Engineer: How does a small helical binder grip a surface that mixes exposed aromatic and aliphatic side chains with polar and acidic ones? That is the problem at this helical site on bacteriohemerythrin, from a Gammaproteobacteria bacterium.

The target sequence is: MERVVWDEGRFSVGDAIMDSQHSSIIYMINDLVSATEDSAEQEVRFALSSLNQYAVSHLLTEEELLKDRGYPELESHKVLHREYSEKISQFMSEQIIDKGTVLTFLVNWWSQHILVEDMAYKEFIRNK

The starting 66-residue minibinder is: RKLILFRLGEAHAKEAAIEKKQMGPTGEADAFAERQKQEIVNKYKHLFDSEEDVQEFIDMLESILQ

Predicted structure:
């Protein structure tokens, strides 16, 4: 399982709170990747539920920041956030969570979302 | 598990430390930090298996928010 290596130069979106929240999510994902093979099902569910609660709160906070700054692509950005939330809900609804599939999704989604979609708003919020 | 709880507490405390710094070195900033610490402790303390872990968690939060 590939881990995401946090690097402020690559990942910073120009806002201290967003960067802090992004790094925390990445560290939580990496912790889960490191722990998957021998963890009990209920410990995995607890960790995923906890990460998701923090992540959803982060996504809402990000949307408020972008709304307050008048980011023109906010609505398309929110669609991406909703798709994430729906996908996670699908994984968590399973009687037995496919840990490998969920962790692969988390690694890929958060890396791409921060480095591409969130990076797109970096210059906009910096100029404001 | 305990790692995720410590990560969550750390995440919230770091956010609060950023906001505290923006307020400047004032009594309001200190009061804000104390309220944030208590809120974080109250949110997570019941999820730990031992008071020793809770105290370690509190010590971590205080270190971040000093």
């Amino acid at each position: 399982m590939e881990r995401v290596v946090w690097d402020e130069g690559r990942f910073s979106v120009g806002d201290a709170i967003m960067d802090s929240q992004h790094s925390s999510i990445i560290y939580m994902i990496n912790d889960l990747v490191s722990a998957t093979e021998d963890s009990a099902e209920q410990e995995v569910r607890f960790a995923l539920s906890s990460l998701n609660q923090y992540a959803v709160s982060h996504l809402l906070t990000e949307e408020e920041l972008l709304k307050d700054r008048g980011y023109p692509e906010l609505e398309s950005h929110k669609v991406l956030h909703r798709e994430y939330s729906e996908k996670i809900s699908q994984f968590m609804s399973e009687q037995i969570i496919d840990k490998g599939t969920v962790l692969t999704f988390l690694v890929n989604w958060w890396s791409q979302h921060i480095l591409v979609e969130d990076m797109a708003y970096k210059e906009f919020i910096r100029n404001k | 598990r305990k790692l995720i709880l410590f990560r969550l507490g750390e995440a919230h405390a770091k956010e609060a430390a950023i906001e505290k710094k923006q307020m400047g070195p004032t009594g309001e900033a200190d009061a804000f930090a104390e309220r944030q610490k208590q809120e974080i402790v109250n949110k997570y303390k019941h999820l730990f298996d031992s008071e020793e872990d809770v105290q370690e968690f509190i010590d971590m939060l205080e270190s971040i928010l000093q």

Analyst: Its first helix lies across the site, from target F46 past M28 and Y54 to I17. All structures and binding outcomes here are computed predictions, not measurements.

Engineer: Binder L3 has no steady contact, and E19 grazes target I17. Do L3R and E19R leave binding intact?

Analyst: Yes, and predicted binding improves. R3 rests against target D31 and R19 against I17. Long arginines may reach the surface better, with R3 also complementing the acid. This becomes the working design.

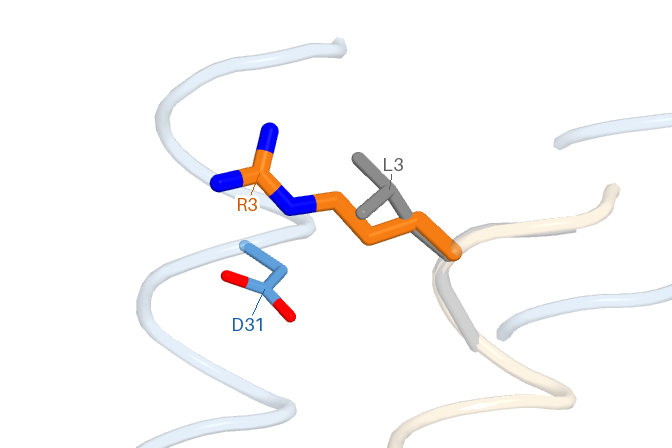
L3R beside target D31, with the old side chain gray, the new one orange and target residues blue. The close-ups each come from a single predicted structure, whose polar contacts are dashed; the text counts only contacts that most of the models share.

Engineer: Binder H12 contacts target Y54, while I18 covers A16 and I17. Would H12M with I18S bind better or worse?

Analyst: Far worse, by prediction, with no reliable placement. Losing either the ring contact or the hydrophobic cover could explain it.

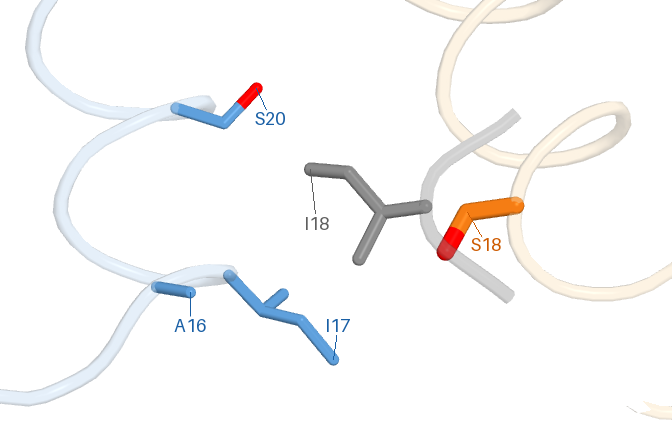
I18S with target A16, I17 and S20.

Engineer: Binder R7 lies against target Y27 and M28 and forms a salt bridge with D31; R19 touches I17. Would R7A with R19V raise or lower binding?

Analyst: Lower it, the model suggests. A7 keeps only M28, and V19 hardly reaches I17. Shorter side chains probably give up useful packing and charge pairing.

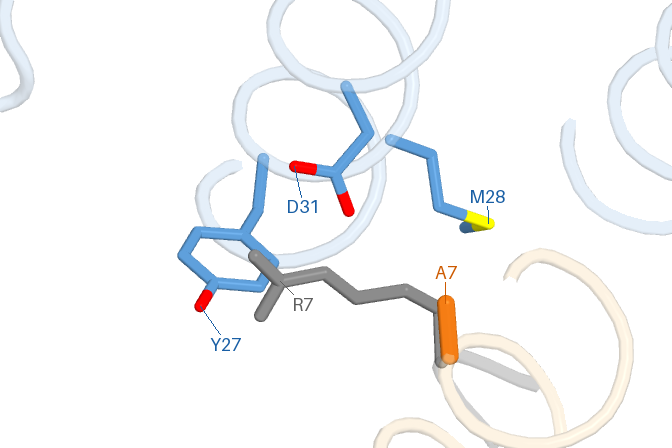
R7A with target Y27, M28 and D31.

Engineer: Binder A11 sits against target Y54, and E15 hydrogen-bonds to Q21 and Y54. Would A11I with E15Y mature affinity?

Analyst: No, predicted affinity erodes sharply, and no dependable pose emerges. Both substitutions add bulk near Y54, where room may be scarce.

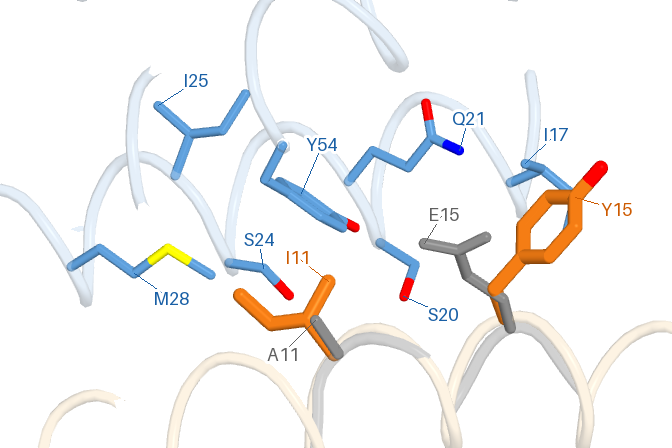
E15Y and A11I overlaid on the earlier pose, near target Q21, S24 and Y54.

Engineer: How would you categorise R7E with E15N, replacing the binder's partners for target D31 and for Q21 and Y54?

Analyst: Affinity-reducing, as modelled. E7 keeps its packing but puts negative charge beside D31, a likely penalty. N15 retains the bond to Q21 and touches I17, but loses Y54.

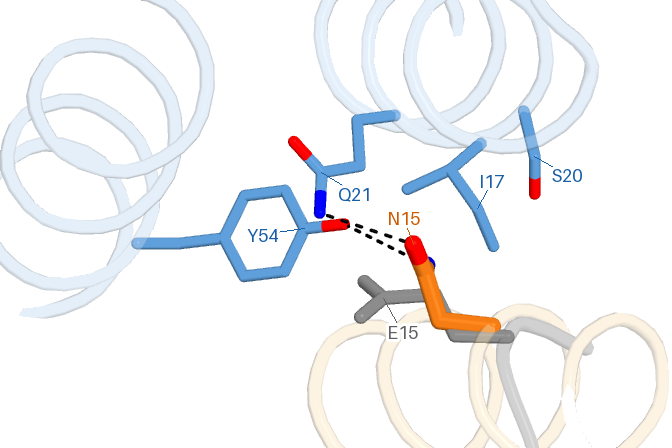
E15N with target I17, Q21 and Y54.

Engineer: Binder L8 nestles against target M28 and Y54, and R19 against I17. Do L8Q and R19Y preserve binding?

Analyst: Yes, and they improve it in the prediction. Q8 keeps M28, trades Y54 for S50 and hydrogen-bonds to the S50 backbone, while Y19 still touches I17. Binder I4 shifts from M28 toward A47. The new bond may explain the gain, though two positions change together. This is now the working design.

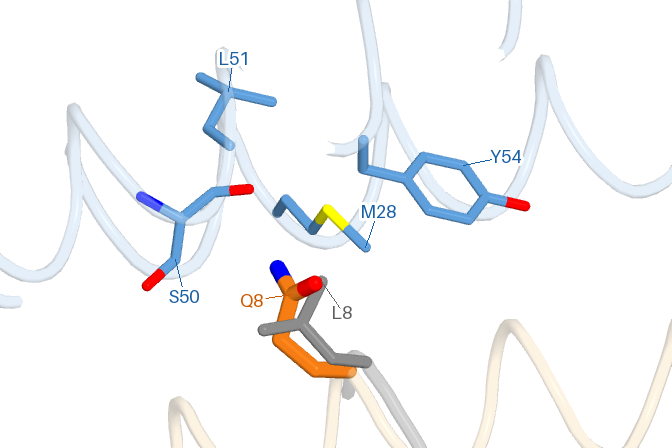
L8Q with target M28, S50 and Y54.

Engineer: Binder R3 now only brushes target D31 and S34, while Q8 holds M28 and S50. Is R3K with Q8L better or worse?

Analyst: Worse, in the model. K3 gains a salt bridge with D31, but L8 returns to Y54 and gives up the backbone bond. That supports a role for glutamine without isolating it.

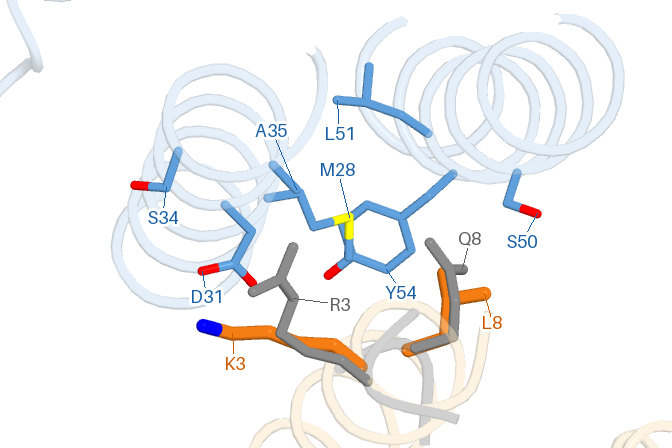
Q8L and R3K with target M28, D31, S50 and Y54.

Engineer: Would A11V with E15R, replacing the binder's contacts at target Y54 and Q21, raise or lower binding?

Analyst: Lower it greatly, by prediction, leaving no trustworthy pose. Even valine may crowd position 11, or arginine may be too long at 15.

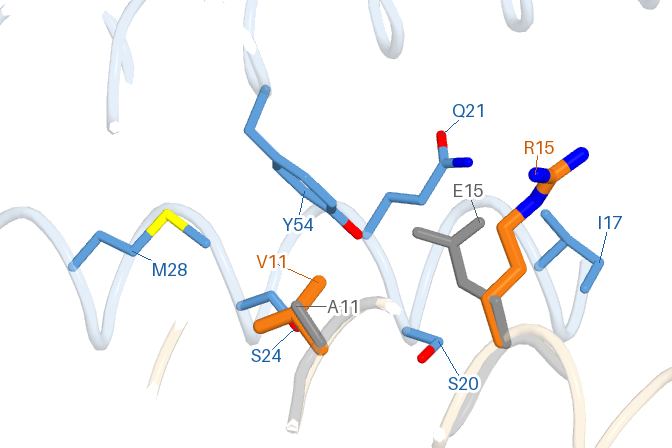
E15R and A11V overlaid on the earlier pose, near target Q21, S24 and Y54.

Engineer: Is R7E with E15F affinity-maturing? Those binder positions currently pair with target D31 and with Q21 and Y54.

Analyst: No, computed affinity falls steeply, and the placement is uncertain. E7 keeps a pose alongside N15 in the earlier background, so the bulky ring is a plausible extra burden.

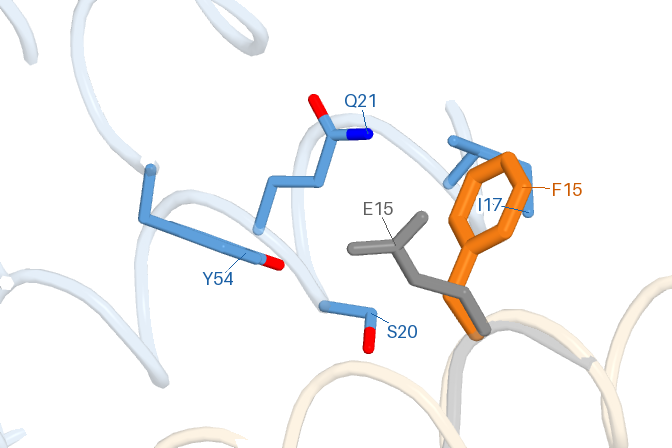
E15F overlaid on the earlier pose, near target I17, Q21 and Y54.

Engineer: Categorise E15I with I18K. Binder E15 bonds to target Q21 and Y54, and I18 covers A16 and I17.

Analyst: Strongly affinity-reducing, as predicted. The binder shifts: I15 meets S20, S23, S24 and Y27, K18 has no stable contact, and R7 leaves Y27 and M28. Losing the hydrophobic anchor at 18 may let the helix slide.

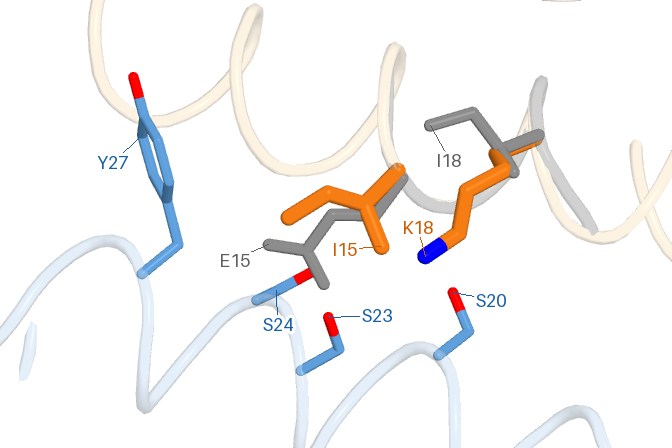
E15I and I18K with target S20, S23, S24 and Y27, the old binder overlaid on the new pose.

Engineer: Binder R3 skims target D31 and S34, and Q8 bonds to the S50 backbone. Does binding survive R3T with Q8Y unimpaired?

Analyst: No, predicted binding suffers badly. T3 scarcely meets D31, yet Y8 touches M28, S50, L51 and Y54 and bonds to the L51 backbone, and binder R1 pairs with E43. These contacts don't explain the loss.

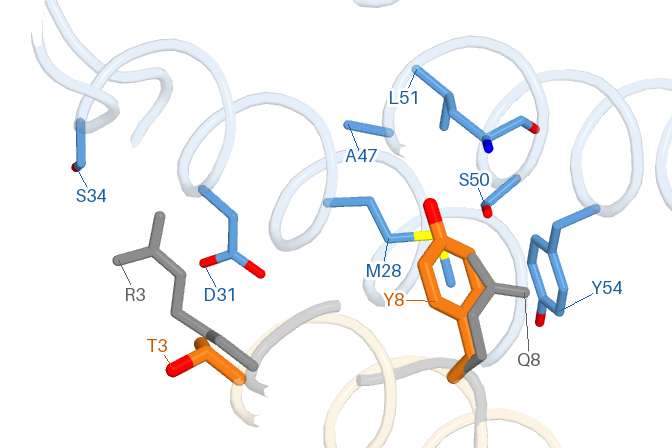
Q8Y and R3T with target D31, S50, L51 and Y54.

Engineer: Binder R1, in the terminal loop, touches target F46, and I4 meets F46 and A47. Better or worse with R1H and I4M?

Analyst: Worse, computationally. H1 keeps F46, and M4 adds M28 and S50. Flexible methionine may fit less snugly than isoleucine, but the contacts leave the cause open.

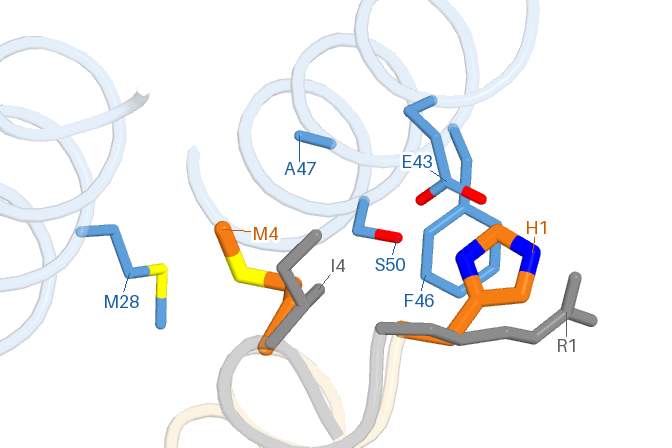
I4M and R1H with target M28, F46, A47 and S50.

Engineer: Binder I4 rests on target F46 and A47, and Y19 on I17. Which way would I4Q with Y19F move binding?

Analyst: Far down, the model indicates, without a credible pose. Position 19 loses only a hydroxyl, so a polar amide against the hydrophobic F46 patch is the likelier cause.

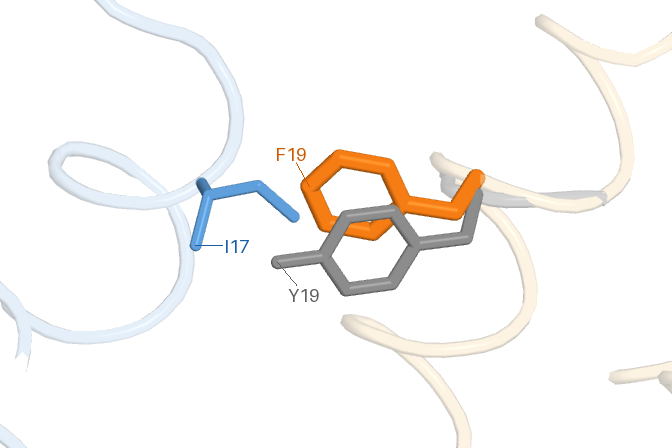
Y19F overlaid on the earlier pose, beside target I17.

Engineer: Would R1K with E15V mature affinity? Binder R1 contacts target F46, and E15 bonds to Q21 and Y54.

Analyst: No, predicted affinity stays about flat, and the working design stands. K1 keeps F46, while V15 leans on I17 and Q21. Compact packing can apparently stand in for glutamate's hydrogen bonds, at least alongside K1.

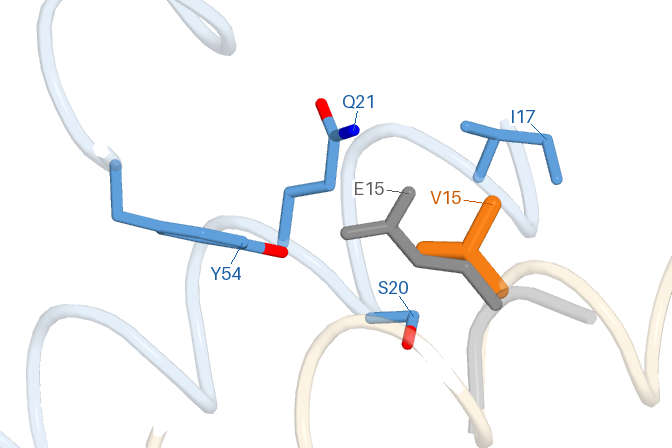
E15V with target I17, Q21 and Y54.

Engineer: Binder R1 lies on target F46, and Y19 on I17. What category fits R1A with Y19R?

Analyst: Affinity-enhancing, by prediction. A1 keeps F46 and adds a backbone hydrogen bond to E43, while R19 keeps I17. A small residue may let the terminus settle closer. Both substitutions enter the working design, and reverting 19 suggests tyrosine was dispensable.

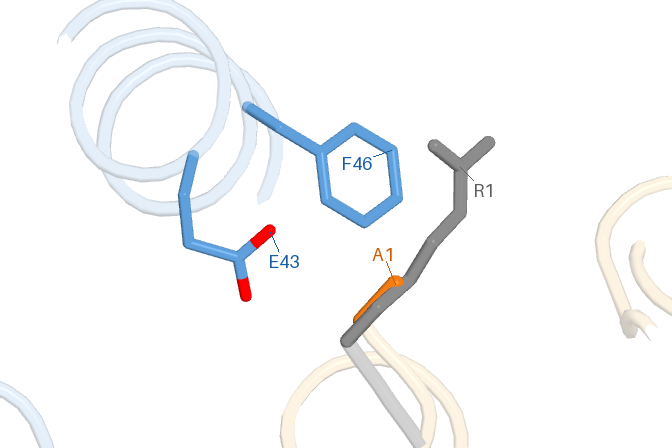
R1A with target E43 and F46.

Engineer: Binder A11 faces target Y54, and E15 bonds to it and Q21. Do A11Y and E15N leave binding intact?

Analyst: No, modelled binding is severely impaired, and the pose is unreliable. N15 allows a pose in an earlier mutant, which points toward crowding by Y11.

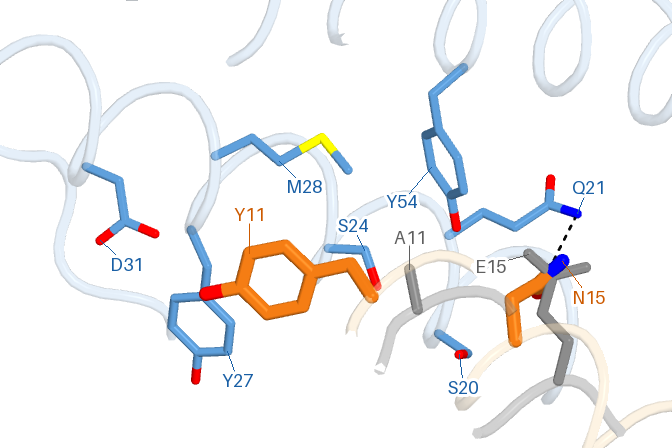
A11Y and E15N near target Q21, M28 and Y54.

Engineer: And A11L with E15M, replacing those same contacts with target Y54 and Q21: better or worse?

Analyst: Much worse, as computed, with no convincing placement. Every enlargement of A11 fares this way, suggesting tight space, although each comes with a substitution at 15.

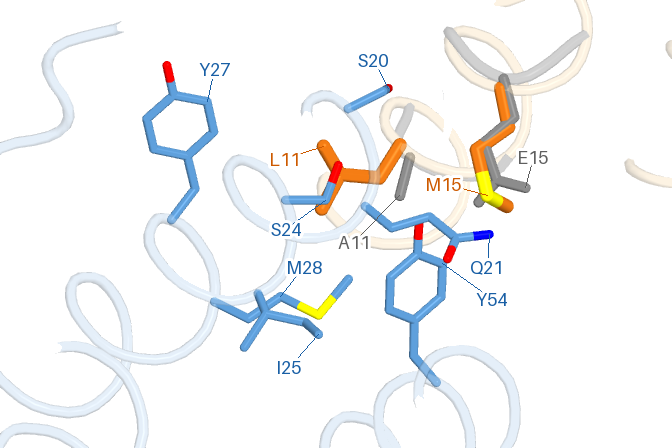
E15M and A11L overlaid on the earlier pose, near target Q21, M28 and Y54.

Engineer: Binder A1 touches target F46 and bonds to E43; K37, on the second helix, has no lasting target contact. Would A1R with K37A raise or lower binding?

Analyst: Lower it, most likely, according to the model. R1 keeps F46 but loses the E43 bond, and A37 stays off the interface. That favors alanine at 1, though an indirect effect from 37 is possible.

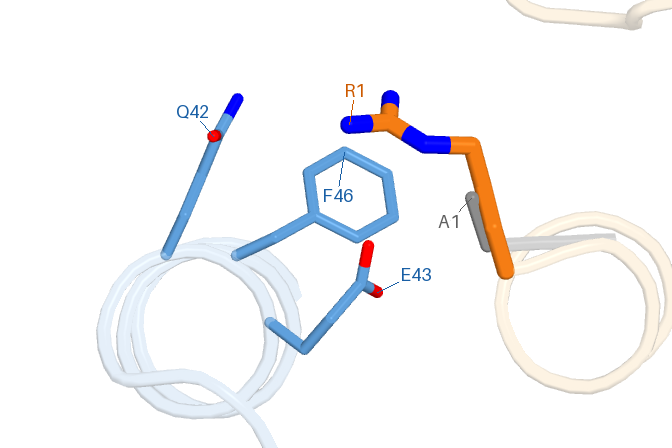
A1R with target Q42, E43 and F46.

Engineer: Binder A1 and L5 both touch target F46, and A1 bonds to E43. Is A1Y with L5M affinity-maturing?

Analyst: No, predicted affinity erodes heavily. Both keep F46, but Y1 presses against E43 without the backbone bond. Terminal bulk may be responsible, though M5 could contribute.

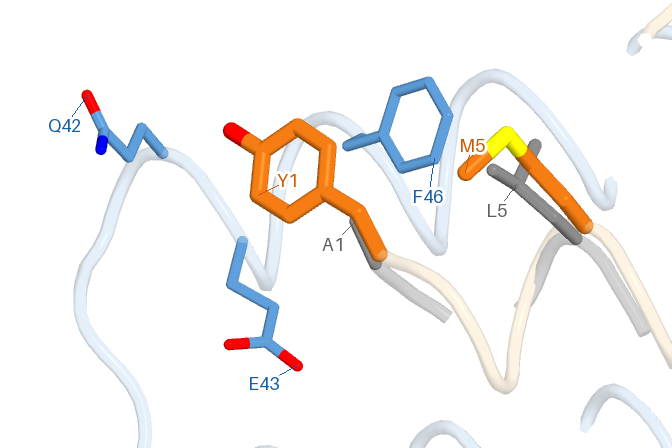
A1Y and L5M with target Q42, E43 and F46.

Engineer: Which design comes out best overall?

Analyst: The one carrying R1A, L3R, L8Q and E19R. It is predicted to bind far better than the start, with a confidently modelled interface.

Its sequence is: AKRILFRQGEAHAKEAAIRKKQMGPTGEADAFAERQKQEIVNKYKHLFDSEEDVQEFIDMLESILQ

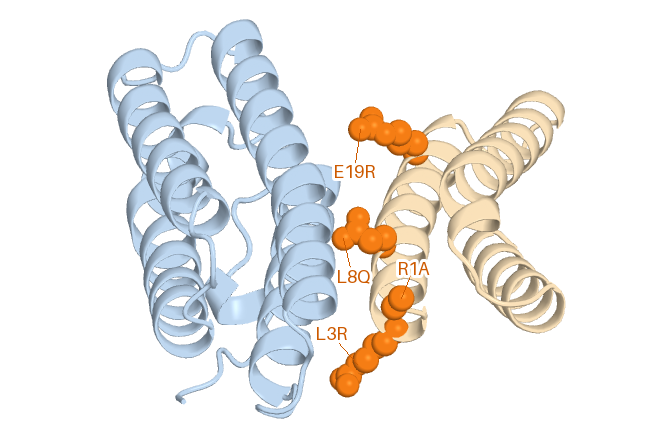
The final complex, with the target pale blue, the binder pale orange and side chains differing from the start as orange spheres.

Engineer: So what does this target want from a binder?

Analyst: The predictions favor one closely fitted helix, though paired substitutions make individual assignments tentative. Around target F46, they favor a small binder residue at 1, its backbone bonding to E43, and branched hydrophobics at 4 and 5. Target D31 suits arginines at 3 and 7, and the S50 backbone suits glutamine at 8. Against target Y54, they favor keeping A11 and H12, with glutamate or compact valine at 15 beside Q21. Target I17 suits hydrophobic I18 and a long side chain at 19.

They disfavor bulk at 1 or 11, aromatic rings at 8 or 15, acid at 7 and polar side chains at 4 or 18. Extra contacts alone do not ensure better predicted binding.